Engineer: The surface this nanobody covers is a patch of strands and adjoining loops on a DUF2218 domain-containing protein from Phenylobacterium sp.

The target is: MRSSSTIVTDHSHLYMAQLCHHFVDGAVAVLRDREGRIAFEAGEVYLRSSPVTLMILAQAPEPEALSVLEQTVEDQLRRLAEREPDLDVEWRRAPQPVDARP

The starting binder is: QVQLVESGGGLVQPGGSLRLSCAASGFTLDGAIMGWFRQDPGKEREFVAALRWSSGRAAYADSVKGRFTISRDNAKNTLYLQMNNPKPEDTAVYYCARLQDYDDADDRDNYGYWGQGTQVTVSS

Analyst: Every structure and binding effect we discuss is computed, not measured. Numbering runs sequentially along each chain, without an antibody scheme. Each candidate is compared with the template, the best design so far.

Engineer: Take I33G/R52A. In CDR1, I33 rests against target T6 and V8. In CDR2, R52 hydrogen-bonds to target T6's backbone, touches D88 and pairs with E90. Better or worse?

Analyst: Far worse, in prediction. No reliable binding pose emerges. Shrinking both side chains probably removes too much support.

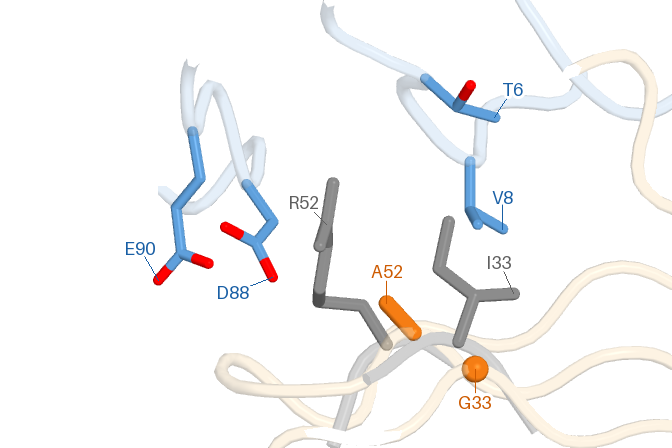
I33G/R52A near target T6, V8, D88 and E90, with old side chains gray, new ones orange and target residues blue. Dashes in these pictures mark polar contacts in a single prediction; the text goes by what most predictions agree on, which may be fewer bonds.

Engineer: In CDR3, Y102 touches target T6 and R92, and its backbone bonds to T6. Does I33L/Y102V preserve binding?

Analyst: Essentially, the prediction says, so the template stays. Leucine keeps isoleucine's partners, and valine touches target S4, S5, T6 and R92. That coverage may offset losses, including binder R52's salt bridge.

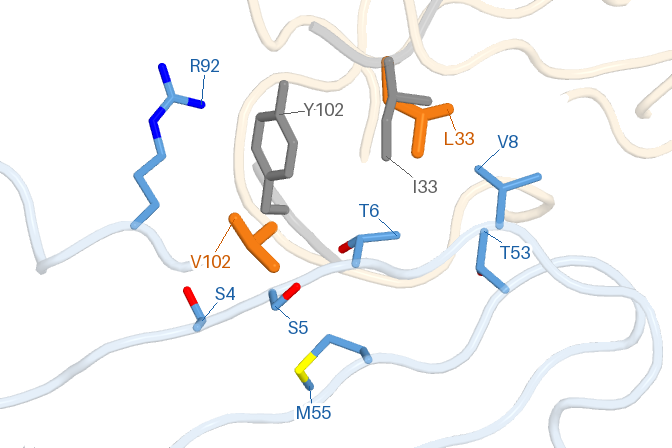
I33L/Y102V near target S4, S5, T6, V8 and R92.

Engineer: Your verdict on R57K/A105I? CDR2's R57 contacts target V8 and L87 and forms salt bridges with E84 and D86. CDR3's A105 touches target T53 and bonds to it through the backbone.

Analyst: Favourable; predicted binding rises, and this becomes the template. Lysine keeps only target E84, while isoleucine retains T53 and adds V8 and V52. Covering those nonpolar valines plausibly helps, though neither mutation is isolated.

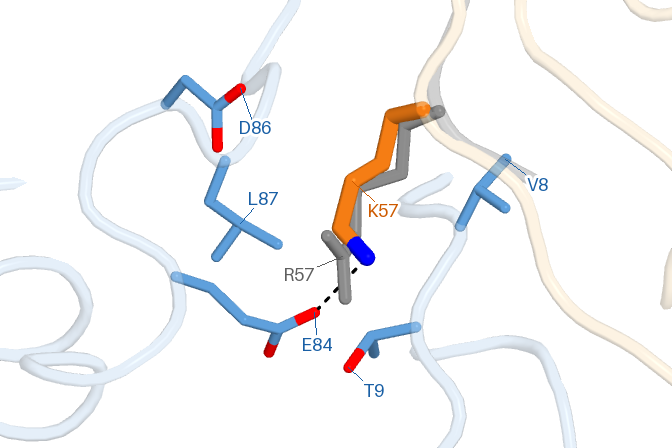
R57K near target V8, E84, D86 and L87.

Engineer: Is A59I/I105F better or worse? CDR2's A59 touches target V52, as does I105 alongside V8 and T53.

Analyst: Much worse, as modelled, with no dependable pose. Two larger side chains may crowd the space around target V52.

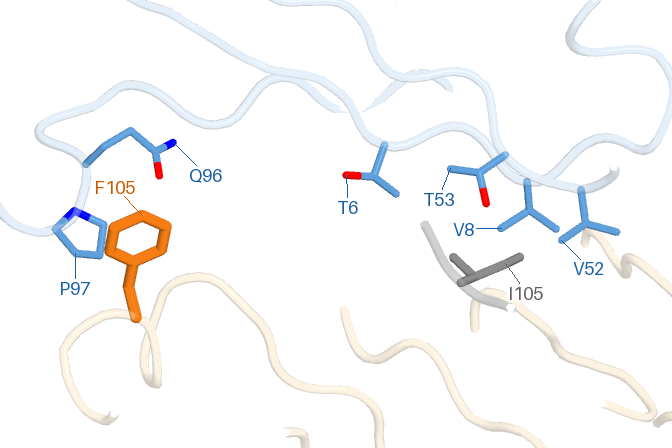
I105F laid onto the earlier design's pose, near target V8, V52 and T53.

Engineer: Does A59G/Y102D preserve binding? It replaces that alanine beside target V52 and the tyrosine against T6 and R92.

Analyst: Preserved and improved, by prediction, giving a new template. Glycine only grazes target V8 and V52. Aspartate hydrogen-bonds to target S4 and T6, touches S5 and forms a salt bridge with R92. A carboxylate seems well matched to those hydroxyls and that positive charge, although glycine may contribute.

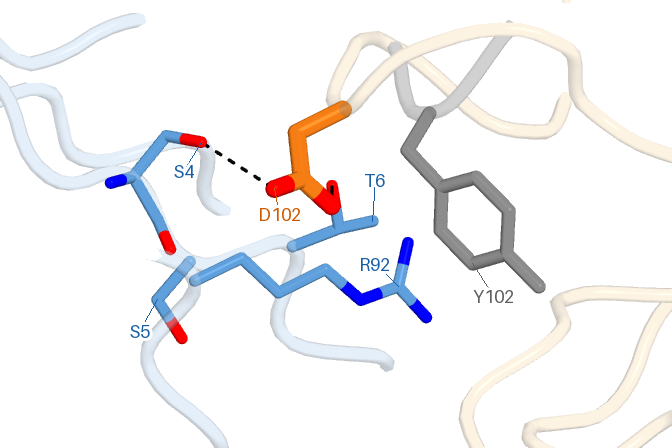
Y102D near target S4, S5, T6 and R92.

Engineer: How do you judge R52N/K57R? R52 now bonds to target T6's backbone and touches E90, close to positive R92. K57 touches target V8 and D86 and pairs with E84.

Analyst: Neutral; computed binding is flat and the template stands. Asparagine touches target D88, and arginine regains V8's backbone and the D86 salt bridge. Losses elsewhere, including binder I33's contact with target T6, may cancel any gain.

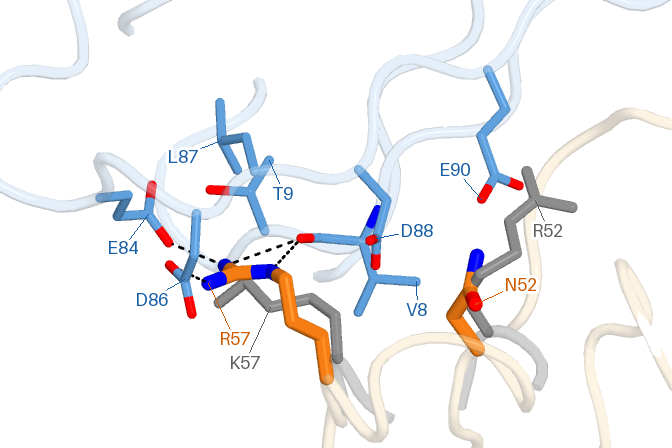
R52N/K57R near target V8, E84, D86, L87 and D88.

Engineer: Is D102L/D103W better or worse? D102 holds target S4, T6 and R92. Its neighbour D103 pairs with target R48 and makes a backbone bond to T6.

Analyst: Predicted to be worse. Leucine has just a backbone bond to target T6, while tryptophan lies against R48, M55, V98 and R101. That bulk apparently cannot replace the aspartates' salt bridges.

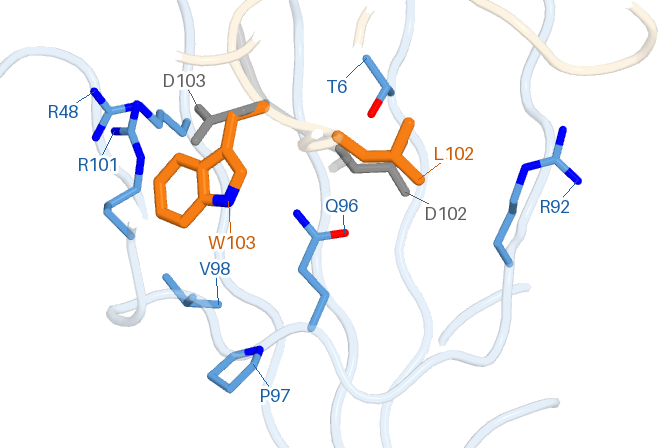
D102L/D103W near target T6, R48, R92, V98 and R101.

Engineer: Is binding preserved with I33Q alone? The isoleucine sits against target T6.

Analyst: No, predicted binding falls sharply. Glutamine finds no stable partner, and binder G31's backbone bond to target R92 disappears. This spot seems to need nonpolar bulk, consistent with leucine being tolerated earlier.

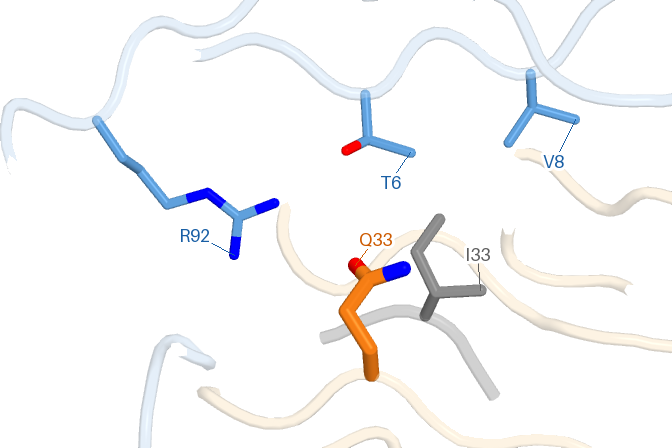
I33Q near target T6, V8 and R92.

Engineer: What about R52L, replacing the arginine that meets target T6 and E90 near R92?

Analyst: Favourable; modelled binding goes up, and this is the new template. Leucine nestles against target V8 and D88. It probably relieves repulsion from R92 while adding nonpolar contact. Asparagine also removed the charge, with no net gain alongside K57R, so the packing may matter.

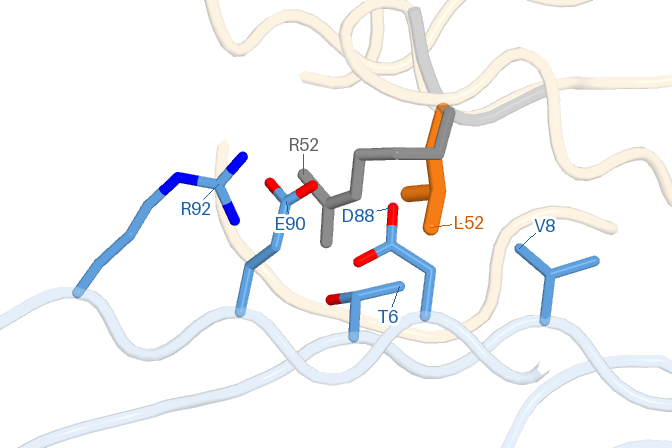
R52L near target T6, V8, D88, E90 and R92.

Engineer: D102N/D103L changes the aspartates paired with target R92 and R48. Better or worse?

Analyst: Predicted to be far worse. Both keep backbone bonds to target T6, and asparagine bonds to S4's backbone, but both salt bridges vanish. Hydrogen bonding seems a poor substitute for charge here.

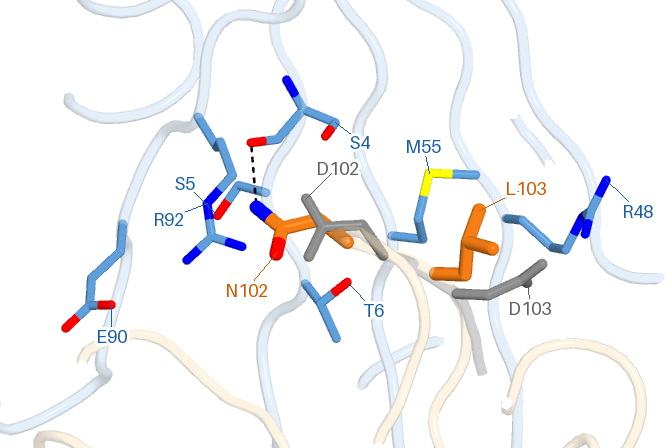
D102N/D103L near target S4, T6, R48 and R92.

Engineer: CDR2's S54 hydrogen-bonds to target E90. Does S54R preserve binding?

Analyst: Yes, essentially unchanged in prediction, so serine stays. Arginine touches target E90 without forming a salt bridge, which may explain why its charge brings no benefit.

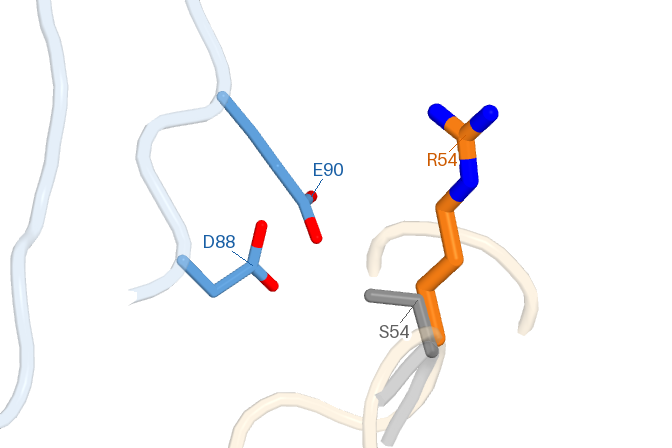
S54R near target D88 and E90.

Engineer: Your verdict on D102A/D103T, at the pair that holds target S4, T6, R92 and R48?

Analyst: Strongly unfavourable for predicted binding. The complex has no convincing pose, plausibly because small neutral side chains cannot anchor it to either arginine.

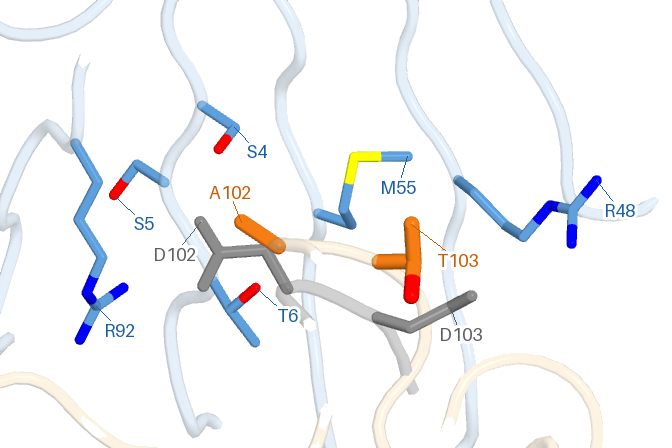
D102A/D103T near target S4, T6, R48 and R92.

Engineer: D103E lengthens the acid that meets target R48 and T6. Better or worse?

Analyst: Worse, as computed. Glutamate keeps both the salt bridge and the backbone bond, so the contacts don't explain the drop. Its extra length may fit less comfortably.

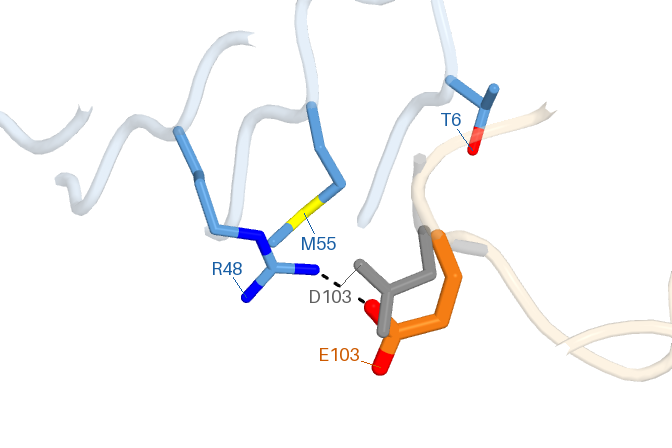
D103E near target T6, R48 and M55.

Engineer: Further along CDR3, D104 touches target S50, while D106 hydrogen-bonds to S50 and touches V52. Does binding survive D104N/D106K?

Analyst: No, it is predicted to drop steeply, and the pose becomes uncertain. Removing two acids and adding a positive charge may disfavour approach near target R48 or disturb the loop. Either mutation could be responsible.

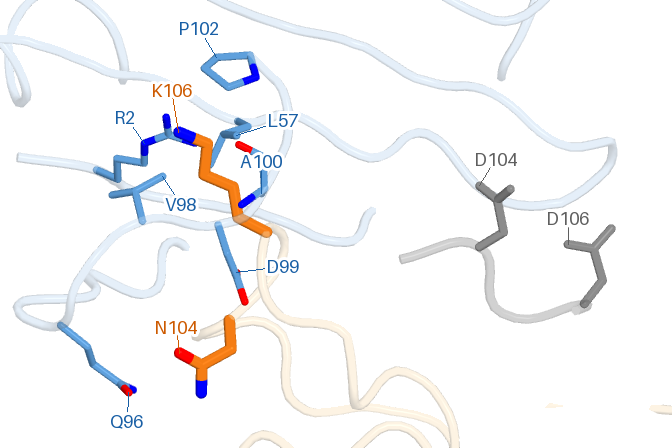
D104N/D106K laid onto the earlier design's pose, near target R2, V98 and D99.

Engineer: How do you rate L29A? That CDR1 leucine has no lasting contact with the target.

Analyst: Neutral; predicted binding is level and the template stays. Alanine makes no lasting contact either, so this position seems peripheral to binding.

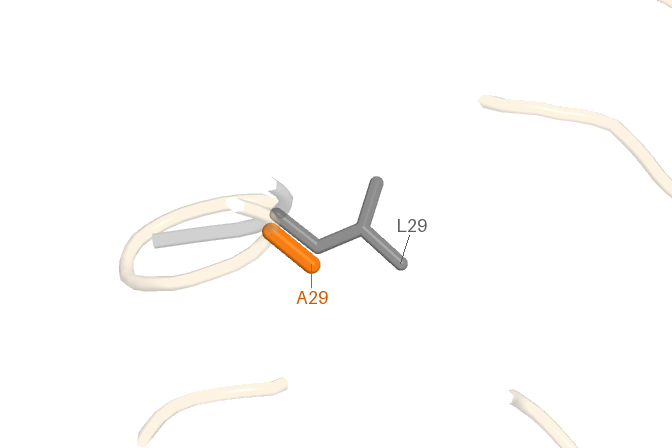
L29A, with no target residue close enough to be drawn.

Engineer: Is D102I better or worse? It replaces only the aspartate bonded to target S4, T6 and R92.

Analyst: Far worse, by prediction. Isoleucine touches target S4 and R92 but offers neither the hydrogen bonds nor the salt bridge. This single mutation supports the carboxylate's importance in the current template.

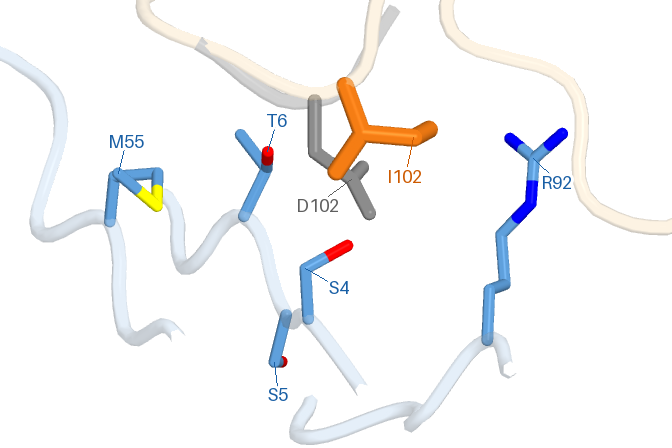
D102I near target S4, S5, T6 and R92.

Engineer: Does S54G/D102Y preserve binding? The serine bonds to target E90, and the aspartate to S4, T6 and R92.

Analyst: No, modelled binding is greatly reduced. Glycine merely brushes target R92, tyrosine touches S4 and M55, and binder D103 loses its backbone bond to T6. Losing the aspartate's network is a likely cause, though glycine may share the blame.

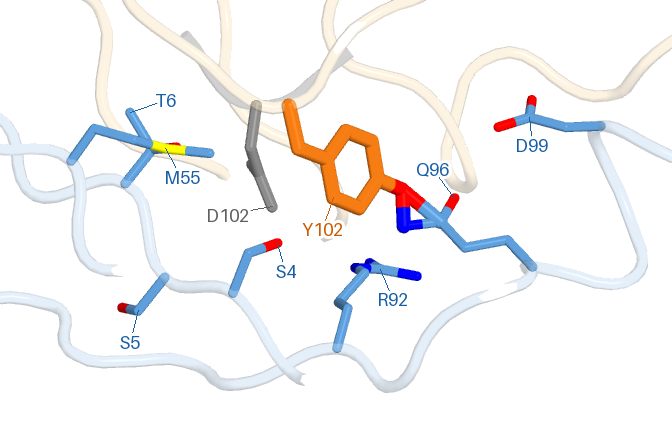
D102Y near target S4, T6, M55 and R92.

Engineer: Which design comes out best overall?

Analyst: The one carrying R52L/R57K/A59G/Y102D/A105I. It is predicted to bind far better than the start, with a confidently modelled interface.

Its sequence is: QVQLVESGGGLVQPGGSLRLSCAASGFTLDGAIMGWFRQDPGKEREFVAALLWSSGKAGYADSVKGRFTISRDNAKNTLYLQMNNPKPEDTAVYYCARLQDDDDIDDRDNYGYWGQGTQVTVSS

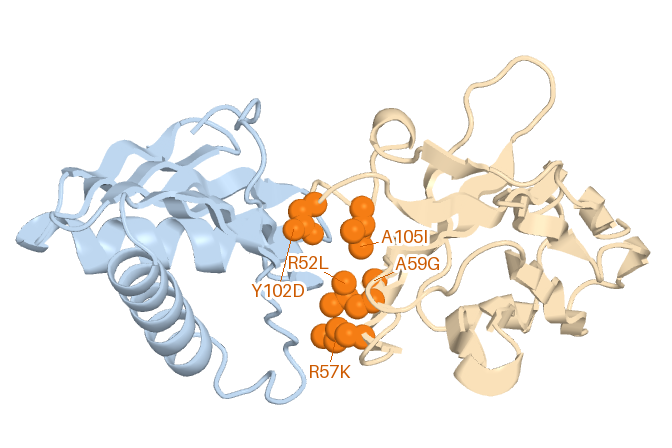
The final complex, with the target pale blue, the binder pale orange and side chains that differ from the start as orange spheres.

Engineer: So what does this target want from a binder?

Analyst: The predictions favour short acids in CDR3: aspartate at binder 102 for target S4, T6 and R92, and at 103 for R48. They also favour keeping D104 and D106 beside target S50, though those are only changed together.

Aliphatic side chains suit binder 33, 52 and 105, covering target T6, V8 and V52. Lysine or arginine at binder 57 complements target E84 and D86, and a small residue suits 59. Binder 29 and 54 show some tolerance.

The predictions argue against neutralizing the CDR3 acids, lengthening 103, putting glutamine at 33, keeping arginine at 52 close to target R92, or enlarging 59 and 105 together.